Interviewer: What is the target?

Designer: A CBS domain-containing protein from Pseudomonadota.

Interviewer: Where is the site, given these sequences?

Target: MPNRMIRDVIDGRPLVTGTPDMAVRAACRLMAEHRIGAVLVVDRKQRPAGIFTERDALNKVLAAGLDPDRTQLGEVMVADVHTISVDKPLSFALYLMSEGGFRHVPVVNGDGRPVGMVSARDALGQDILEVEREMRRQEEIEGSIGY

Starting binder: DVEIEKAVKLLIRYVAYLKRRIKIVENMLKEAKERGESEEIIKELEEEIKYLKSKLFHDYHLAKVLEAYDEPPPY

Backbone model:
């Protein structure tokens, strides 16, 4: 479904956030508990301040020899993040990810407050199955033509 | 990741198919206009082109994001 709306993609998901002073271990527990790859970091005004990902935990904390109980998200998060409106289609989020080279996009409402997050994984299931189905149909049509 | 690599290969093939299909339908639309086909037929072809282009935009960018999956992203 190429025009799935972001509001429908994130519907029913809890909004999982952290703060800049949250310990890395706590953020990792949130990611594990909710089976998500990133935690949105919000400031005191409830605005997106940054993103902390599984890859950041691996590269910036564990591989760097930092203590996840003593390292705060504000120290290791990616701070200058691009957001997307909940009223945009998922395809536009994919466009932003491809152009910017990132894998997660925080979703905001009209007030700029976070309401969710989208990732490329949101397209892997249903959209890939639809592509597989369509490609099989085209192969069957070509085979039935008999050439 | 094997599943990501498989998805990327599938999407690349599908993007190529979509590009070819768009050209075919665009030619059909051009010919339909030259023949003076009904407004309903013209609109149907225009909607198909719009649909295919929307699908191309979506799947092309999905492929690009997944191709970069093992690169260290900014976030």
């Amino acid at each position: 479904m190429p025009n799935r709306m972001i509001r429908d993609v994130i519907d029913g998901r809890p909004l999982v956030t952290g703060t800049p002073d949250m310990a890395v271990r706590a953020a990792c527990r949130l990611m594990a508990e909710h089976r998500i790859g990133a935690v949105l970091v919000v400031d005191r005004k409830q605005r997106p301040a940054g993103i902390f990902t599984e890859r950041d935990a691996l590269n910036k904390v564990l591989a760097a020899g930092l203590d996840p109980d003593r390292t705060q998200l504000g120290e290791v998060m990616v701070a200058d993040v691009h957001t997307i409106s909940v009223d945009k289609p998922l395809s536009f989020a994919l466009y932003l990810m491809s152009e910017g080279g990132f894998r997660h996009v925080p979703v905001v409402n009209g007030d700029g407050r976070p309401v969710g997050m989208v990732s490329a994984r949101d397209a892997l299931g249903q959209d890939i199955l639809e592509v597989e189905r369509e490609m099989r149909r085209q192969e069957e049509i070509e085979g039935s033509i008999g050439y | 990741d094997v599943e990501i690599e498989k998805a990327v290969k599938l999407l690349i093939r599908y993007v190529a198919y979509l590009k070819r299909r768009i050209k075919i339908v665009e030619n059909m639309l051009k010919e339909a206009k030259e023949r003076g086909e009904s407004e309903e037929i013209i609109k149907e072809l225009e909607e198909e082109i719009k649909y295919l282009k929307s699908k191309l935009f979506h799947d092309y960018h999905l492929a690009k994001v997944l191709e970069a999956y093992d690169e260290p992203p900014p976030y």

Designer: The binder's two helices lie against target helices around L94 and V131, while its tail reaches R103 and the strands nearby. All structures and outcomes here are computed predictions, not laboratory measurements.

Interviewer: What does E3Q do?

Designer: The binder's E3, in the first helix, has no stable contact with the target. Predicted binding is essentially unchanged. Q3 finds no partner either, so the starting design remains the baseline.

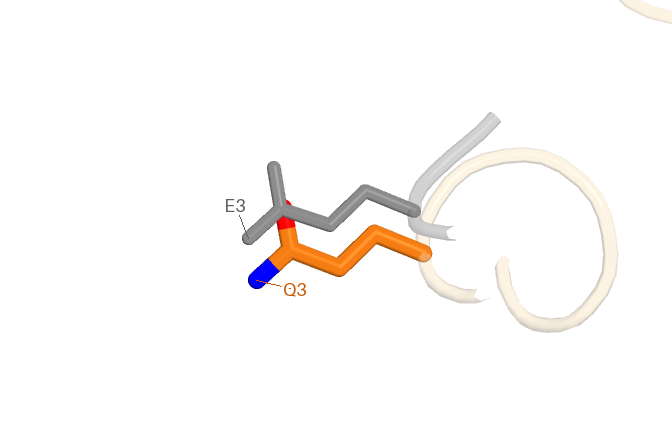
E3Q, with no target residue close enough to draw; close-ups show old side chains gray, new ones orange and target residues blue. Each close-up shows one of several predicted models, with close polar atoms joined by dashes; the text follows the consensus of the predictions, so the two can differ.

Interviewer: And K43E, in the second helix?

Designer: K43 also lacks a lasting target contact. Reversing its charge makes no real difference in silico, probably because E43 stays out of the interface too.

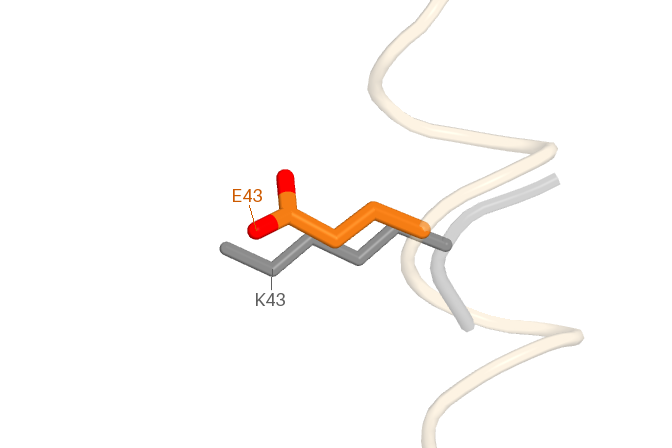
K43E, with no target residue near enough to show.

Interviewer: How about S54E?

Designer: S54, in the second helix, hydrogen-bonds to the target's N3. The substitution is expected to be neutral. Glutamate keeps that bond, and the baseline stands.

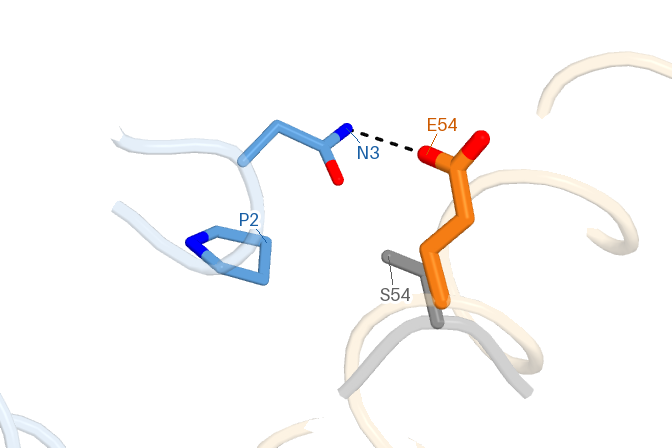
S54E beside target P2 and N3.

Interviewer: What happens with H58T?

Designer: H58, on the same helix, touches target P2, L90, S91 and L94, and hydrogen-bonds to D127 and the P2 backbone. Threonine is predicted to diminish binding, so it is dropped. It retains only the backbone bond and the S91 contact, and the binder's D59 now sits near the target's D127. Lost packing, the missing D127 bond and repulsion between those acids may all contribute.

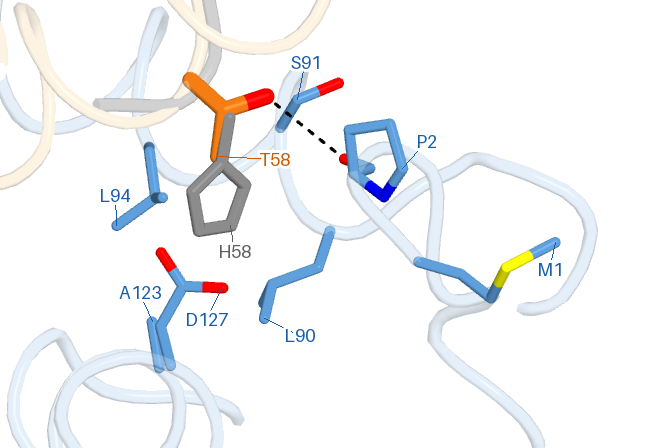
H58T with target P2, L90, S91, L94 and D127.

Interviewer: What about L62S+A68E?

Designer: Both lie in the second helix. L62 rests against target L94 and A123, and A68 bonds through its backbone to R103. The pair performs like the baseline in silico and is not kept. S62 only grazes the leucine's partners, while E68 preserves the backbone bond. The binder's L66 gains contact with A123, perhaps compensating.

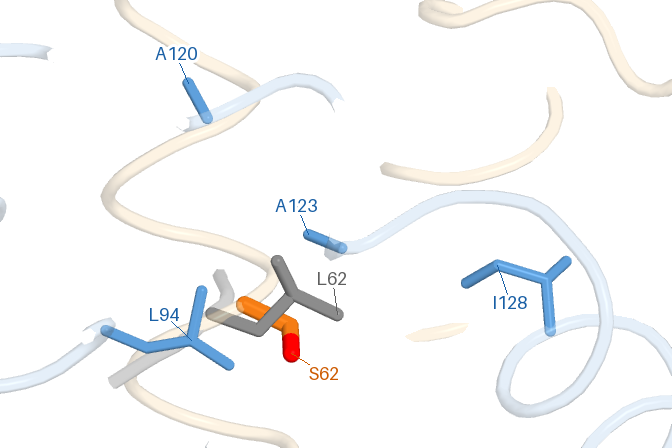
L62S near target L94 and A123.

Interviewer: And S54L+H61N?

Designer: S54 has its bond to target N3, while H61, further along the helix, touches L94 and Y95 and hydrogen-bonds to S98. Predicted binding holds level, and so the baseline stays. L54 leans on P2 instead, and N61 touches all of the histidine's partners without the hydrogen bond. Packing may offset the lost polar interactions.

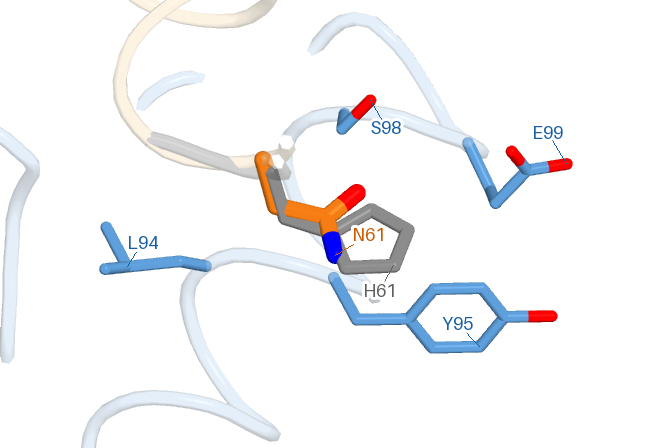
H61N with target L94, Y95 and S98.

Interviewer: What comes of L10I+Y14G?

Designer: In the first helix, L10 meets target V131, E132 and M135, and Y14 covers V131, E134 and M135. This variant underperforms in silico and is discarded. I10 loses M135, and G14 hardly reaches it. Removing the ring probably uncovers greasy surface, and glycine can destabilize a helix, but the two substitutions' effects cannot be separated.

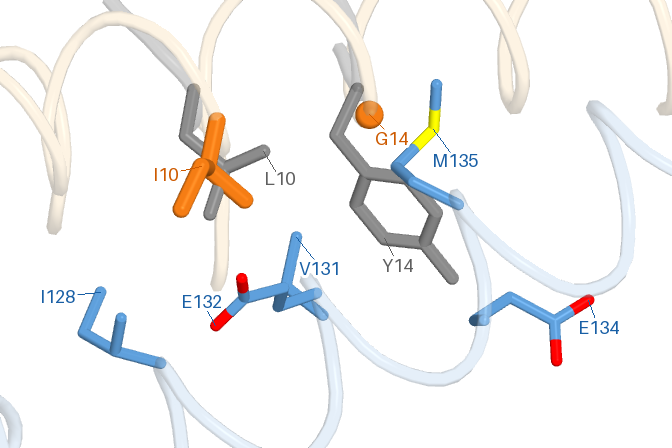
L10I+Y14G facing target V131, E132, E134 and M135.

Interviewer: How does P74A fare?

Designer: P74, in the tail, sits against target G101. Alanine is expected to help, and it enters the baseline. A74 makes a backbone-to-backbone hydrogen bond with G101, although A68 loses its bond to R103. Unlike proline, alanine has a backbone NH to donate, which plausibly explains the gain.

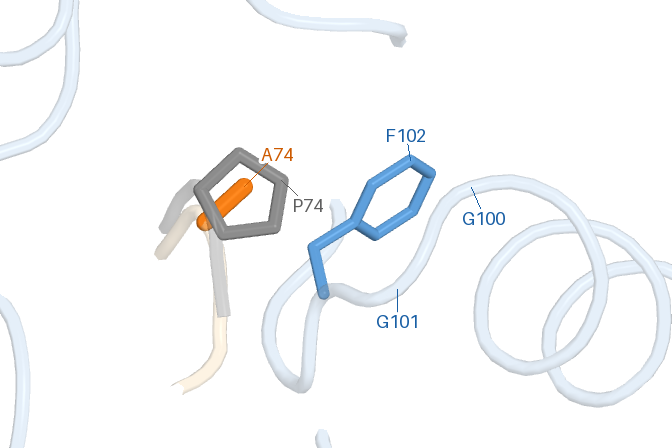
P74A beside target G100, G101 and F102.

Interviewer: What does D59N+Y69W do?

Designer: D59, in the second helix, only brushes target V131. Y69, at the start of the tail, lies against R103 and bonds to it through the backbone. Together the substitutions are predicted to boost binding, and both carry forward. W69 keeps those interactions and adds A120, while N59 remains marginal. The larger ring may cover more surface, and losing an acid may ease repulsion from target D127. This round cannot divide the credit.

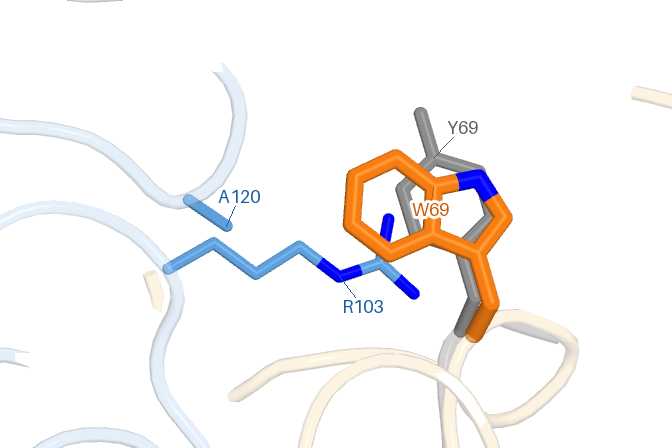
Y69W with target R103 and A120.

Interviewer: And Y17R+F57L?

Designer: Y17, in the first helix, touches target Q138, and F57, in the second, lies on S91 and Y95. The combination is expected to hurt and is set aside. R17 keeps Q138, adds M135 and forms a salt bridge with E142, but L57 has no persistent contact. Losing the phenylalanine's packing may outweigh the salt bridge, though neither substitution is tested alone.

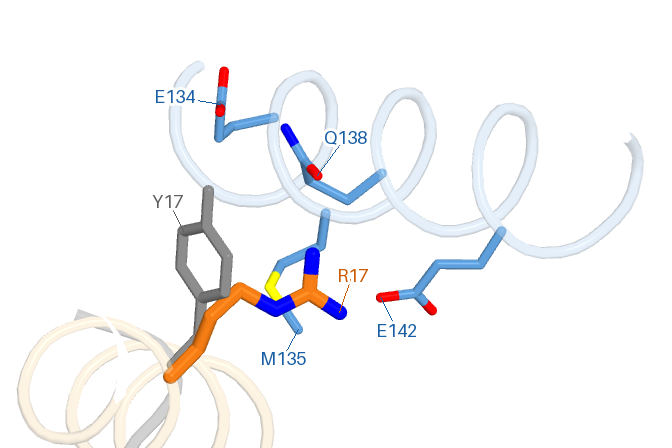
Y17R near target M135, Q138 and E142.

Interviewer: What about Y75W?

Designer: The terminal Y75 nestles among target I51, V78, V81, F102 and H104. It hydrogen-bonds to the H82 backbone and pairs its own backbone with R103 and H104. Tryptophan leaves predicted binding about the same, so tyrosine stays. W75 occupies the same pocket and trades the H82 bond for packing, apparently an even exchange.

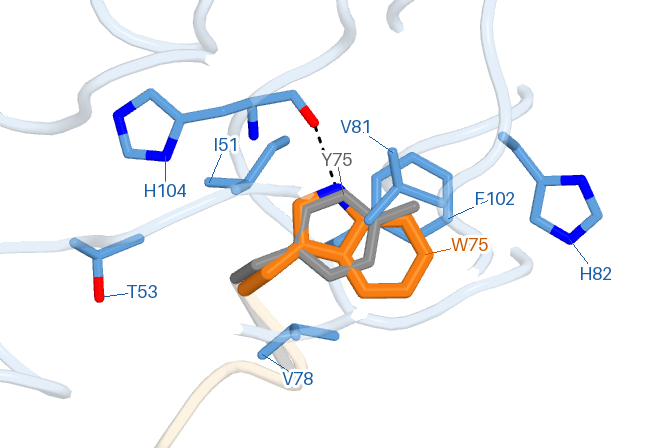
Y75W among target I51, V78, V81, H82, F102 and H104.

Interviewer: How does P73A compare?

Designer: P73, also in the tail, touches target R55 and R103. The variant ties with the baseline in silico and is not adopted. A73 keeps only R103, while the binder's A68 regains its bond to that residue. Unlike A74, this alanine makes no new backbone bond, which may explain the difference.

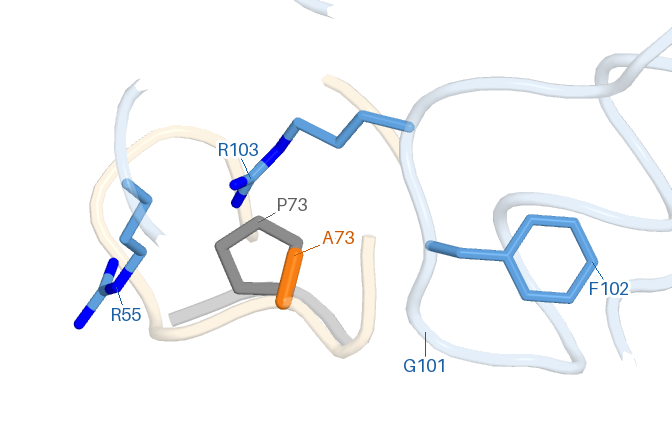
P73A with target R55 and R103.

Interviewer: What happens with V65I?

Designer: V65, late in the second helix, contacts target M97 and S98. Isoleucine outperforms it in silico and joins the baseline. I65 keeps both contacts and reaches L94, which the binder's L62 gives up. The extra methyl group probably fills this largely hydrophobic patch more snugly.

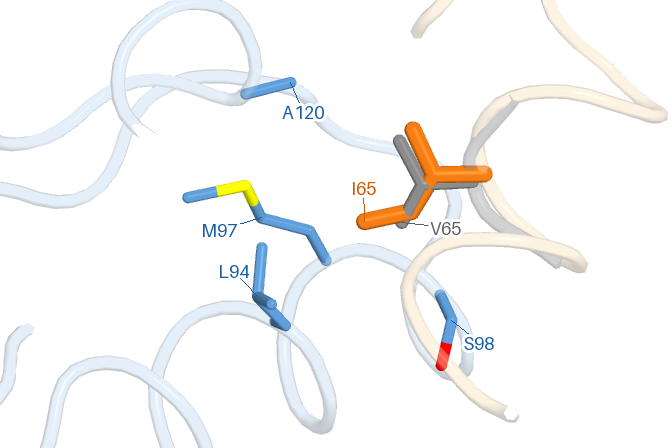
V65I against target L94, M97 and S98.

Interviewer: And W69Y?

Designer: In this baseline, W69 touches target R103, A120 and L124, besides its backbone bond to R103. Going back to tyrosine is predicted to diminish binding, so tryptophan stays. Y69 keeps just the backbone bond. With N59 unchanged, this suggests the larger ring matters in its own right.

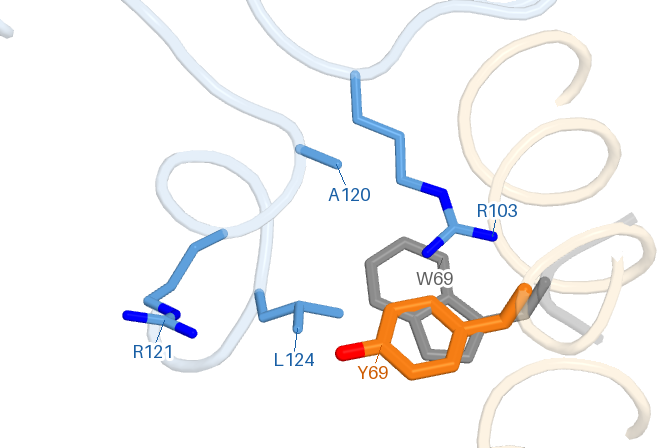
W69Y near target R103, A120 and L124.

Interviewer: What does Y75Q do?

Designer: Y75 still fills the pocket lined by target I51, V78, V81, F102 and H104, with bonds to the nearby backbone. Glutamine is expected to hurt and is left out. Q75 maintains the hydrogen bonds and touches H82, but loses packing against V78 and H104. Since tryptophan is tolerated, the pocket seems to prefer an aromatic ring.

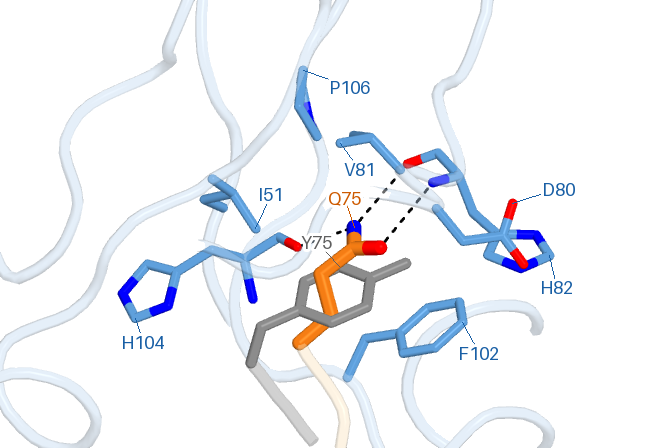
Y75Q with target I51, V81, H82, F102 and H104.

Interviewer: How about I4V?

Designer: I4, in the first helix, touches target L124 in the starting design but has no consistent contact in this baseline. Valine has no appreciable effect on predicted binding, likely because it makes none either. I4 remains.

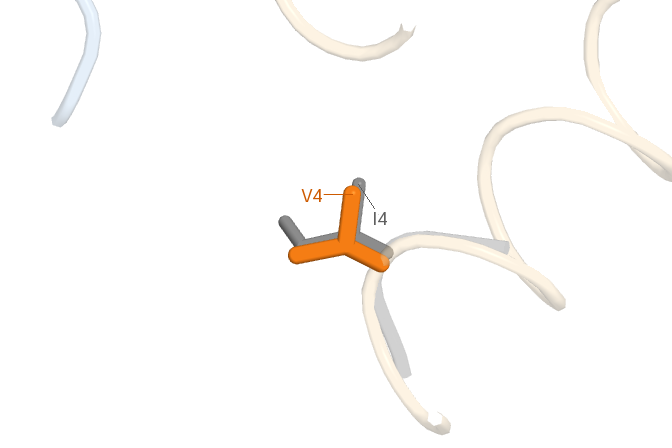
I4V, with no target residue within drawing range.

Interviewer: Which design comes out best?

Designer: The one carrying D59N+V65I+Y69W+P74A. It far outperforms the starting design in silico, and its interface is predicted with confidence.

Best binder: DVEIEKAVKLLIRYVAYLKRRIKIVENMLKEAKERGESEEIIKELEEEIKYLKSKLFHNYHLAKILEAWDEPPAY

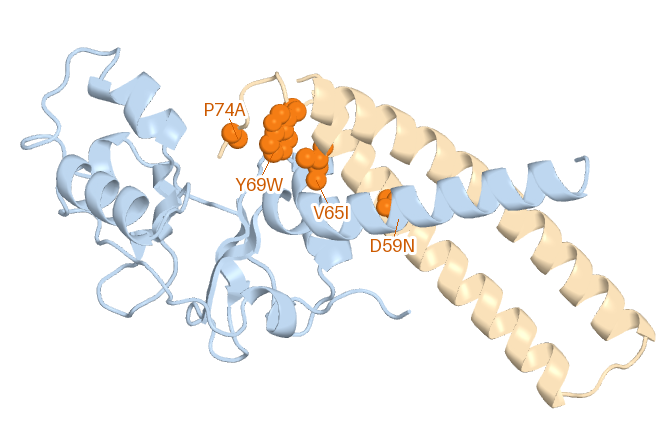
The final complex, with the target pale blue, the binder pale orange and side chains that differ from the start as orange spheres.

Interviewer: So what does this target want from a binder?

Designer: The predictions favor close packing supported by hydrogen bonds. On the binder's helices, that means histidine at 58, reaching target L94 and D127, and isoleucine at 65, against L94 and M97. L10 and Y14 cover target V131 and M135, and F57 meets Y95, though the evidence for these comes from paired substitutions. In the tail, the predictions favor tryptophan at 69, alanine at 74 with its backbone bonded to target G101, and tyrosine or tryptophan at 75.

They argue against threonine at 58, tyrosine at 69, proline at 74 and glutamine at 75, and more tentatively against shrinking Y14 or F57 or leaving an acid near target D127. Binder positions 3, 4, 43, 54 and 73 appear tolerant of the substitutions tried.